Designing a minibinder against a phage tail assembly chaperone

The target is a tail assembly chaperone from unclassified Caudoviricetes, possibly one domain of it.

Target sequence: MNHPGNPKHPIFPLGHLLYGNATDQFLKALKDDHSHKWHDTAITINGVDFNWSDLRSIAFDFAIMSRVADTELHVQKREVSRLRAVMEAVQKRRWKAMNLLLKARKDGKDTVDRVELEKALGVPQPKVDNTKKKA

Starting binder: MLFKEIKKREKKIKKIIREQIPDAEKVLEVFEVIYEKIKKAAKKAKKHHHNHHHHHHYHHLKKSLAQAKFLIDVMEEVIKFLKKLLKL

Predicted complex (target, then binder):
């Protein structure tokens, strides 16, 4: 079965969501049509038959577009939240490193432990030397 | 900044939604015109012809009327939802 809002439907160009003029022309033709030929499977306007499936496809195209727009808006909002979390993590790492430097200054030291600084900044540590330290 | 780019994308999406609402309202008007034409035909069929063939015709028009009403209801909900999205 075809998806609602098939853009290739020959009677109503559903891709016309970018071209509102086609809808205006159809509405004018409908209002000008005095034939009054109405039946279950189609309506006839100016000698052109439109079945109910065609009309439902038009309505469903707008419904689908509205759900796509909703989804796209929520994707952008989630991306903002993710980026804020990343920025907060970076700021936390910088704060840890700054505290190490401030402590060294307060203690009258000219140096900071390289491994402690690397851990504060989130630098990966070597696996093979986890027990060797030098004083 | 990347936050500025995401905000631009949100505004672009909302602009598209805002431009779609008039088109959806025109489609609703199309369905309303269809509904009224069928309703008028159904009234005529009911009052002027009371034999077996005209009773069958009247039933077909009532079914078509229900389908037009359904399409009107769908478009009304879509327009309501699109307007809601603009308030986000």
């Amino acid at each position: 079965m075809n998806h609602p809002g098939n853009p290739k439907h020959p009677i109503f160009p559903l891709g016309h969501l970018l071209y509102g003029n086609a809808t205006d022309q159809f509405l004018k033709a409908l209002k000008d049509d005095h034939s009054h030929k109405w039946h279950d499977t189609a309506i006839t306007i100016n000698g052109v038959d439109f079945n109910w499936s065609d009309l439902r496809s038009i309505a469903f195209d707008f419904a689908i577009m509205s759900r796509v727009a909703d989804t796209e808006l929520h994707v952008q909002k989630r991306e903002v939240s993710r980026l804020r979390a990343v920025m907060e993590a970076v700021q936390k790492r910088r704060w840890k490193a700054m505290n190490l430097l401030l402590k060294a200054r307060k203690d009258g030291k000219d140096t900071v432990d390289r491994v402690e600084l690397e851990k504060a900044l989130g630098v990966p540590q070597p696996k093979v030397d986890n027990t060797k330290k030098k004083a | 900044m990347l936050f500025k780019e995401i905000k631009k994308r949100e505004k672009k999406i909302k602009k598209i939604i805002r431009e779609q609402i008039p088109d959806a309202e025109k489609v609703l008007e199309v369905f309303e015109v269809i509904y009224e034409k069928i309703k008028k035909a159904a009234k005529k069929a009911k009052k002027h012809h009371h034999n077996h063939h005209h009773h069958h015709h009247y039933h077909h028009l009532k079914k078509s009327l229900a389908q037009a009403k359904f399409l009107i209801d769908v478009m009304e909900e879509v327009i309501k939802f699109l307007k809601k999205l603009l308030k986000l």

Every structure and outcome here is a computed prediction, not a laboratory measurement.

Round 1. In the binder, Val33 (helix 1) touches target Leu30 and Lys31, while on helix 2 His60 hydrogen-bonds to target Asp40 and Ser64 meets Trp52. Does V33T+H60E+S64A damage binding? Prediction: It doesn't; binding is stable, and the starting design remains the incumbent. Thr33 keeps only Leu30, Glu60 disengages and Ala64 grazes Trp52, so the Asp40 bond looks dispensable.

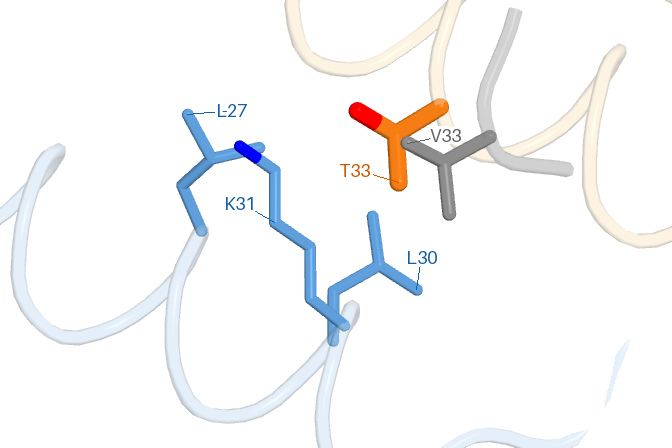
V33T near target Leu30 and Lys31, with the old side chain gray, the new orange and target residues blue. Each close-up shows one of several predicted models, with close polar atoms joined by dashes; a bond that most other predictions lack is treated as absent in the text.

Round 2. Lys37 (helix 1) rests on target Trp38 and hydrogen-bonds to the Leu30 and Asp33 backbone; Ala68 (helix 2) abuts target Trp52. Does K37R+A68E leave binding unchanged? Prediction: No, binding goes down, and no reliable pose emerges. A charged glutamate may fit poorly against Trp52, though arginine could share the blame.

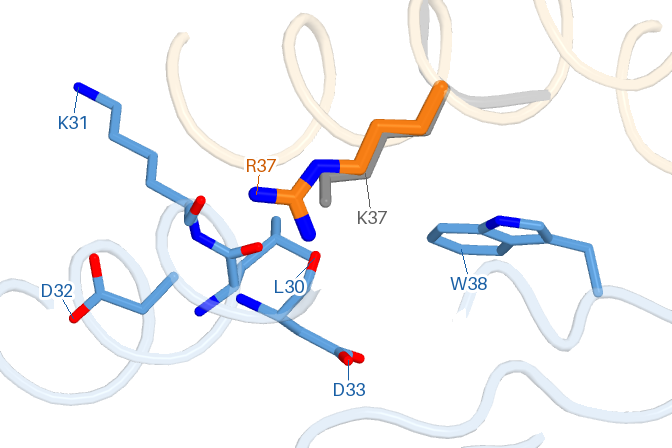
K37R, overlaid on the earlier pose, near target Asp33 and Trp38.

Round 3. On helix 2, Ser64 touches target Trp52 and Leu85 touches target Asp70. How does S64R+L85H stack up against the incumbent? Prediction: Behind it, with its placement uncertain. Arginine may crowd Trp52, or histidine may pack less well than leucine.

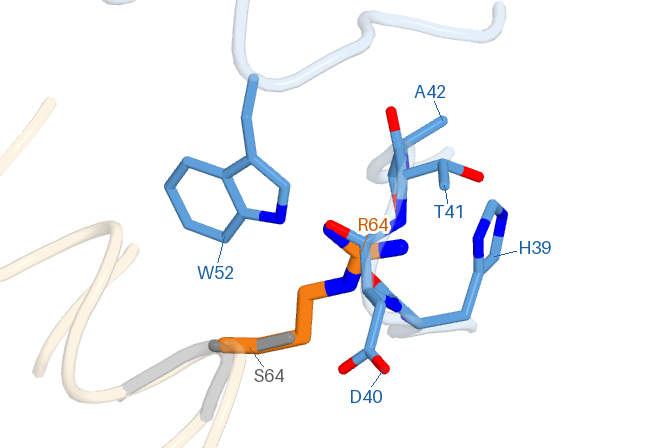
S64R, overlaid on the earlier pose, near target Asp40 and Trp52.

Round 4. On helix 1, Asp23 meets target Phe62, and Ile34 sits among target Leu30, Trp38 and Ile43. Does D23A+I34M damage binding? Prediction: It doesn't; binding holds, and the incumbent stays. Ala23 keeps Phe62, while Met34 contacts target Ala42, Ile43, Trp52 and Leu55. Lost polar links to target Lys31 and Asp40 may offset that longer reach.

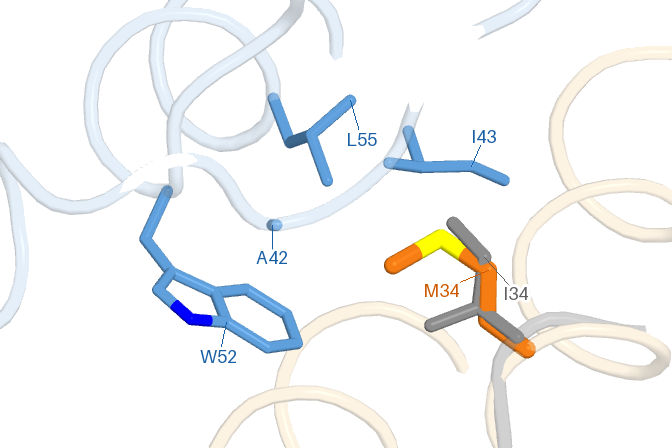
I34M near target Trp52 and Leu55, with the old binder overlaid on the new pose.

Round 5. Phe3 (helix 1) covers target Val80, Leu83 and Arg84, Lys37 bonds to the target backbone, and Met75 (helix 2) lies against target Ala59 and Phe62. Does F3M+K37I+M75S leave binding unchanged? Prediction: No, binding falls sharply, leaving no dependable pose. Small, polar Ser75 plausibly leaves a hydrophobic patch uncovered, but its effect is not isolated.

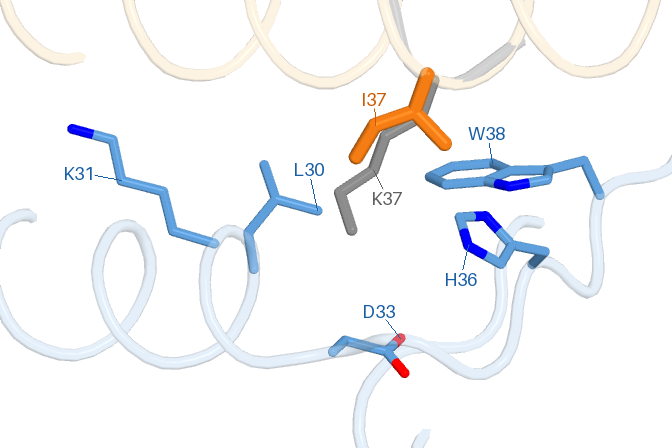
K37I, overlaid on the earlier pose, near target Leu30 and Trp38.

Round 6. Leu61 (helix 2) grazes target Trp38, and the terminal Leu88 brushes target Leu73 and Lys77. How does L61E+L88R compare with the incumbent? Prediction: Roughly level, so it is not kept. Glu61 stays marginal, while Arg88 gains a salt bridge to target Asp70 and a backbone hydrogen bond to Lys77. Such bonds may be worth little at a flexible chain end.

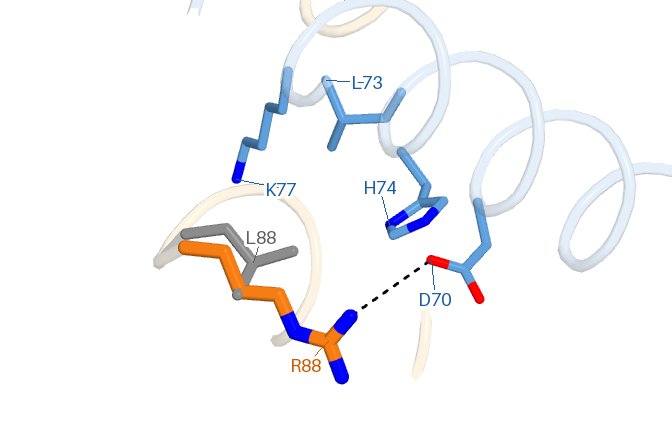
L88R near target Asp70 and Lys77.

Round 7. Arg9 (helix 1) leans on target Gln76, and Leu85 on target Asp70. Does R9M+L85E damage binding? Prediction: It does; binding suffers badly. No trustworthy pose results, but repulsion between Glu85 and Asp70 is a reasonable guess.

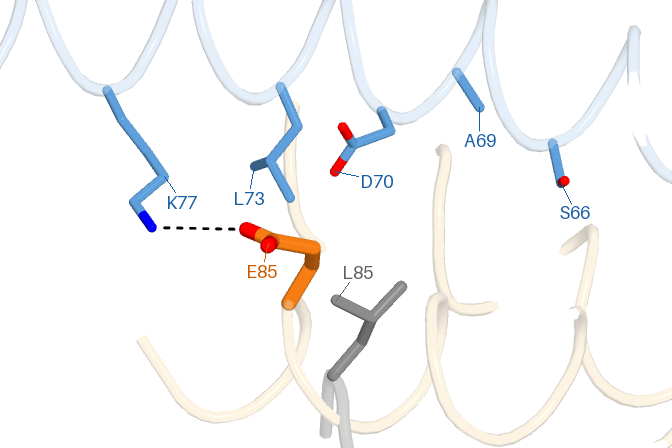
L85E near target Asp70 and Leu73.

Round 8. On helix 1, Ile17 touches target Ala69, and Glu29 meets target Leu27 and salt-bridges Lys31; Leu82 (helix 2) contacts target Met65 and Ser66. Does I17Q+E29M+L82V leave binding unchanged? Prediction: No, binding drops steeply, and the binder cannot be placed reliably. Thinner hydrophobic packing and the missing charge may both contribute.

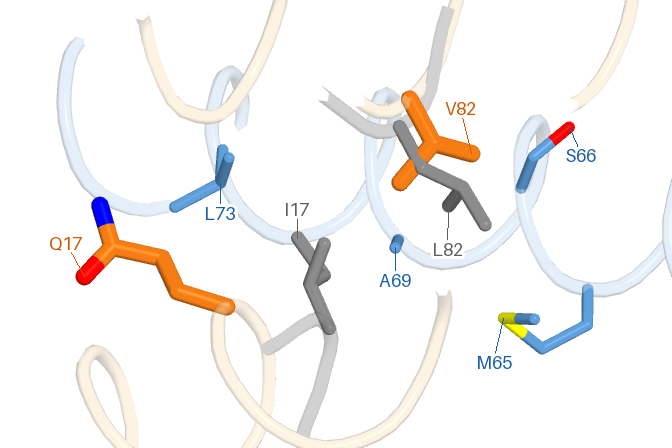
I17Q+L82V, overlaid on the earlier pose, near target Met65 and Ala69.

Round 9. Glu29 engages target Leu27 and Lys31, and Leu85 adjoins target Asp70. How does E29V+L85N stack up against the incumbent? Prediction: Behind it. Val29 makes no lasting contact, Asn85 shifts to target Leu73, and binder Lys26 loses its salt bridge to target Asp24. Both regions appear to loosen.

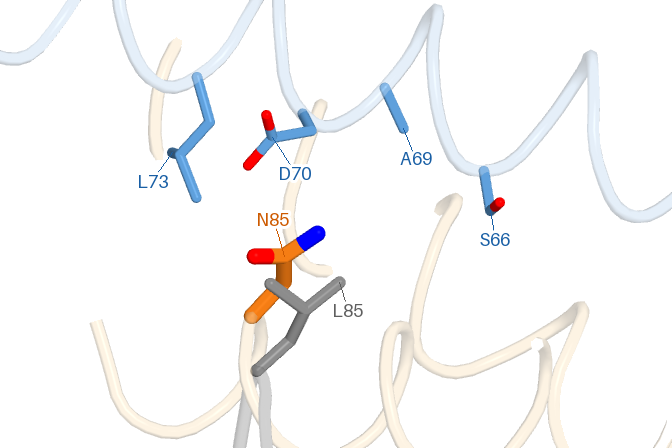
L85N near target Asp70 and Leu73.

Round 10. Along helix 1, Arg9 touches target Gln76, Val33 touches target Leu30 and Lys31, and Ala41 has no regular partner. Does R9N+V33L+A41W damage binding? Prediction: It doesn't; binding is stable, and the incumbent stays. Asn9 keeps Gln76, while neither Leu33 nor Trp41 holds a contact, suggesting that these positions are peripheral.

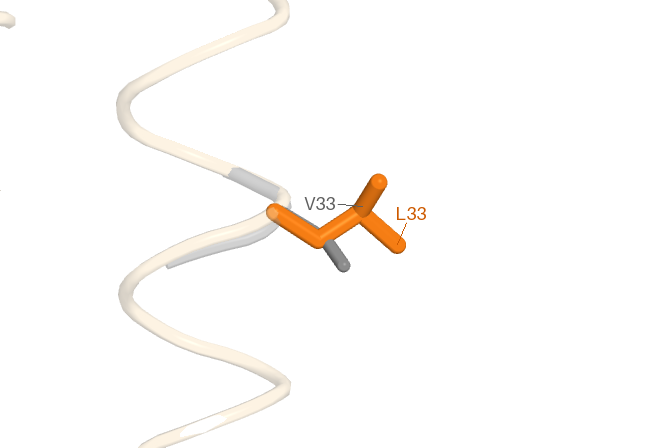
V33L, with the old binder overlaid on the new pose and no target residue near enough to draw.

Round 11. On helix 1, Ile6 contacts target Gln76, Glu79, Val80 and Leu83, and Ile13 contacts target Glu72, Leu73 and Gln76. Does I6V+I13L leave binding unchanged? Prediction: Yes, essentially, and it is not adopted. Both positions release Gln76, but their remaining packing seems sufficient.

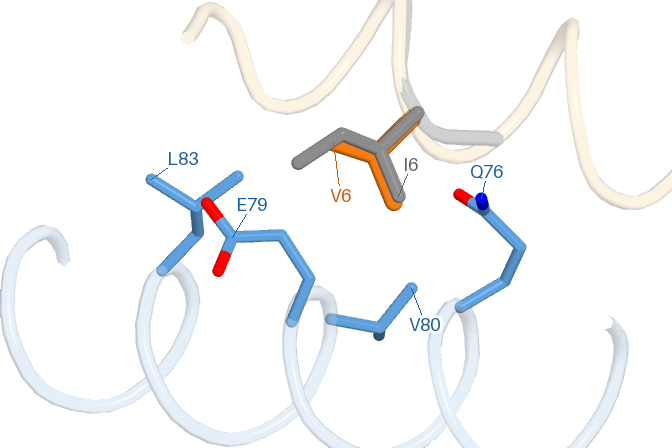
I6V near target Val80 and Leu83, with the old binder overlaid on the new pose.

Round 12. Ile16 (helix 1) has no consistent partner, while Ile34 touches target Leu30, Trp38 and Ile43. How does I16K+I34M compare with the incumbent? Prediction: Ahead of it, and both replacements carry forward. Lys16 stays off the target, and flexible Met34 spans target Trp38, Ala42, Ile43, Trp52 and Leu55. Filling this pocket probably helps, yet I34M only tied in round 4, where the Trp38 contact was lost, so the accompanying replacement seems to matter.

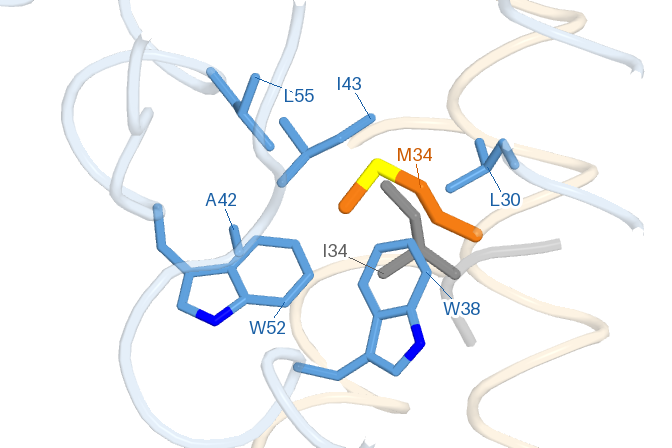
I34M among target Trp38, Ile43, Trp52 and Leu55.

Round 13. Lys37 bonds to the target backbone at Leu30 and Asp33, His60 to that of His39, and Val74 (helix 2) touches target Ala59. Does K37L+H60Q+V74I damage binding? Prediction: It doesn't; binding holds, and the incumbent stays. Leu37 loses those bonds but still touches target Leu30 and Trp38, Gln60 bonds to His39, and Ile74 adds target Phe60. Lysine's bonds seem either dispensable or compensated.

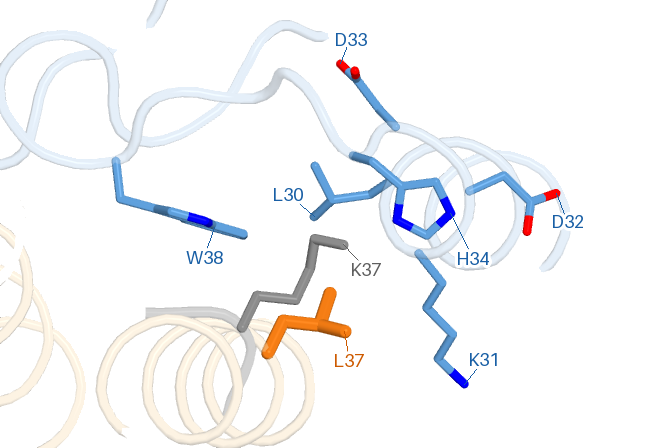
K37L near target Leu30, Asp33 and Trp38.

Round 14. Phe3 covers target Val80, Leu83, Arg84 and Met87, Ile6 meets target Glu79, Val80 and Leu83, and Phe81 (helix 2) faces target Ser66 and Asp70. Does F3L+I6A+F81H leave binding unchanged? Prediction: No, binding goes up, and this becomes the incumbent. Leu3 keeps all but Met87, Ala6 makes a backbone hydrogen bond with target Gln76, and His81 hydrogen-bonds to both polar neighbours. Smaller side chains may let helix 1 settle closer, since binder Lys7 and Glu10 gain packing against target Val80 and Lys77 respectively.

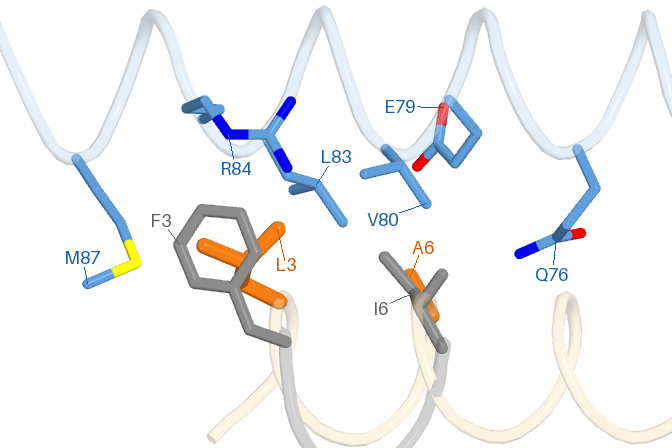
F3L+I6A near target Gln76, Val80 and Leu83.

Round 15. On helix 2, Phe70 rests on target Arg56, and His81 bonds to target Ser66 and Asp70. How does F70Q+H81Q stack up against the incumbent? Prediction: Roughly level, so it is set aside. Gln70 disengages and Gln81 only skims its neighbours, suggesting that histidine's bonds did not drive the previous gain.

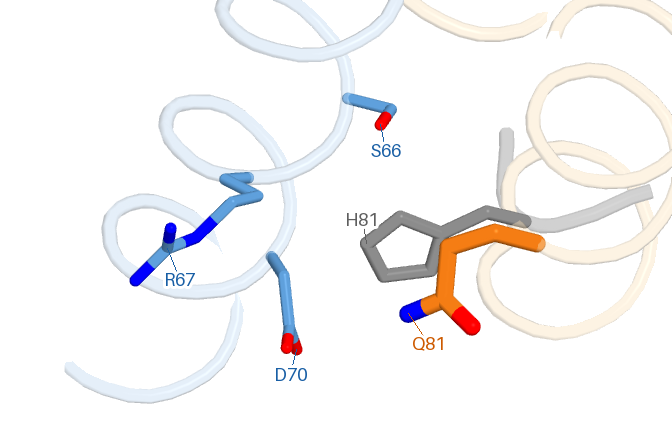
H81Q near target Ser66 and Asp70.

Round 16. Val33 touches target Leu30 and Lys31, Leu85 now contacts target Ala69, Asp70 and Leu73, and Leu88 meets target Leu73 and Lys77. Does V33K+L85K+L88T damage binding? Prediction: It does; binding suffers. Lys33 disengages, Lys85 salt-bridges Asp70, and Thr88 hydrogen-bonds to Lys77. These polar links apparently cannot repay the lost packing, including both leucines' contact with Leu73.

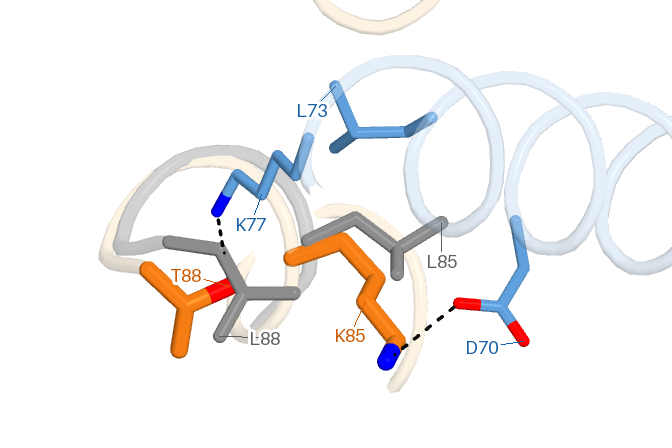
L85K+L88T near target Asp70, Leu73 and Lys77, with the old binder overlaid on the new pose.

Round 17. Val27 (helix 1) touches target Tyr19, Ile58 and Phe62, and Leu71 (helix 2) touches target Trp52, Leu55 and Arg56. Does V27Q+L71V leave binding unchanged? Prediction: Yes, about unchanged, and the incumbent stays. Gln27 keeps Ile58 and Phe62, while Val71 meets target Arg56 and Ala59. The contacts do not explain why the lost packing costs so little.

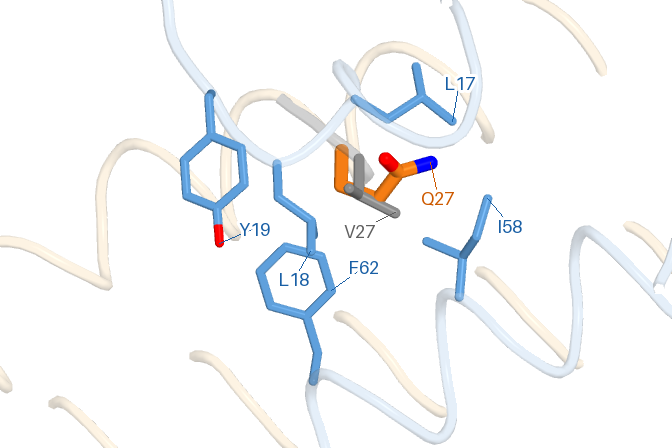
V27Q near target Tyr19, Ile58 and Phe62.

Round 18. Lys14 (helix 1) touches target Leu73 near the like-charged Lys77, Phe70 meets target Arg56, and His81 bonds to target Ser66 and Asp70. How does K14L+F70E+H81Q compare with the incumbent? Prediction: Roughly level, and it is not kept. Leu14 retains Leu73, Glu70 grazes Arg56 and Gln81 disengages, so positions 70 and 81 again look tolerant.

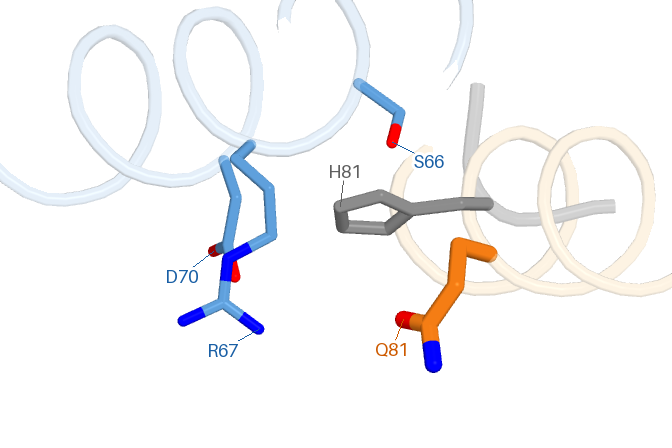
H81Q beside target Ser66, Arg67 and Asp70.

Round 19. Arg9 touches target Gln76, Met75 covers target Ala59 and Phe62, and Leu85 contacts target Ala69, Asp70 and Leu73. Does R9F+M75K+L85F damage binding? Prediction: It does, severely, and no reliable pose remains. Burying a charge at position 75 is a likely cause, and Phe85 may be too bulky.

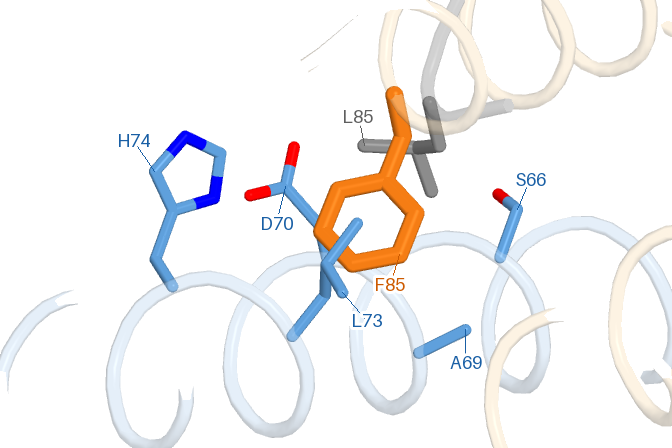
L85F, overlaid on the earlier pose, near target Ala69 and Leu73.

The best design is the incumbent from round 14, carrying F3L+I6A+I16K+I34M+F81H. It is predicted to bind far better than the start, with moderate confidence in the modelled interface.

Final binder: MLLKEAKKREKKIKKKIREQIPDAEKVLEVFEVMYEKIKKAAKKAKKHHHNHHHHHHYHHLKKSLAQAKFLIDVMEEVIKHLKKLLKL

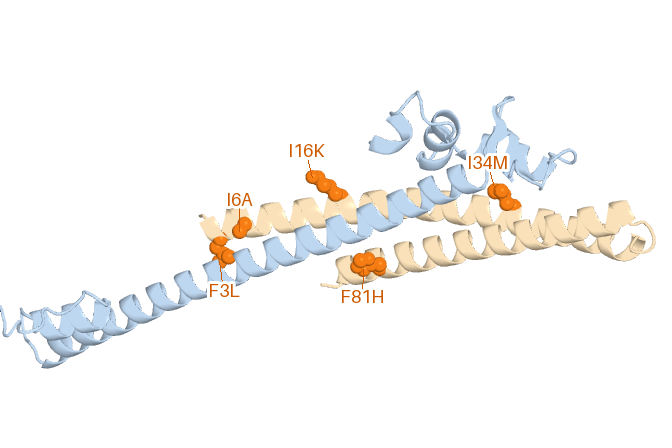
The final complex, with the target pale blue, the binder pale orange and side chains that differ from the start as orange spheres.

For this target, the predictions favor two helices presenting a long, mostly hydrophobic face. They favor a long, flexible Met34 between target Trp38 and Trp52, and smaller nonpolar residues at binder positions 3 and 6, although each gain came with other replacements. They also favor keeping Met75 against target Ala59 and Phe62, and Leu85 against target Ala69, Asp70 and Leu73. Every variant altering either fared worse, though neither was changed alone. Weaker evidence supports keeping binder Ile17, Glu29 and Leu82, with small residues at 64 and 68 beside target Trp52.

Binder positions 60, 70 and 81 appear tolerant of polar side chains. The main things to avoid are charged or polar residues at 75 and 85, bulky charges beside target Trp52, and giving up hydrophobic packing for a salt bridge to target Asp70.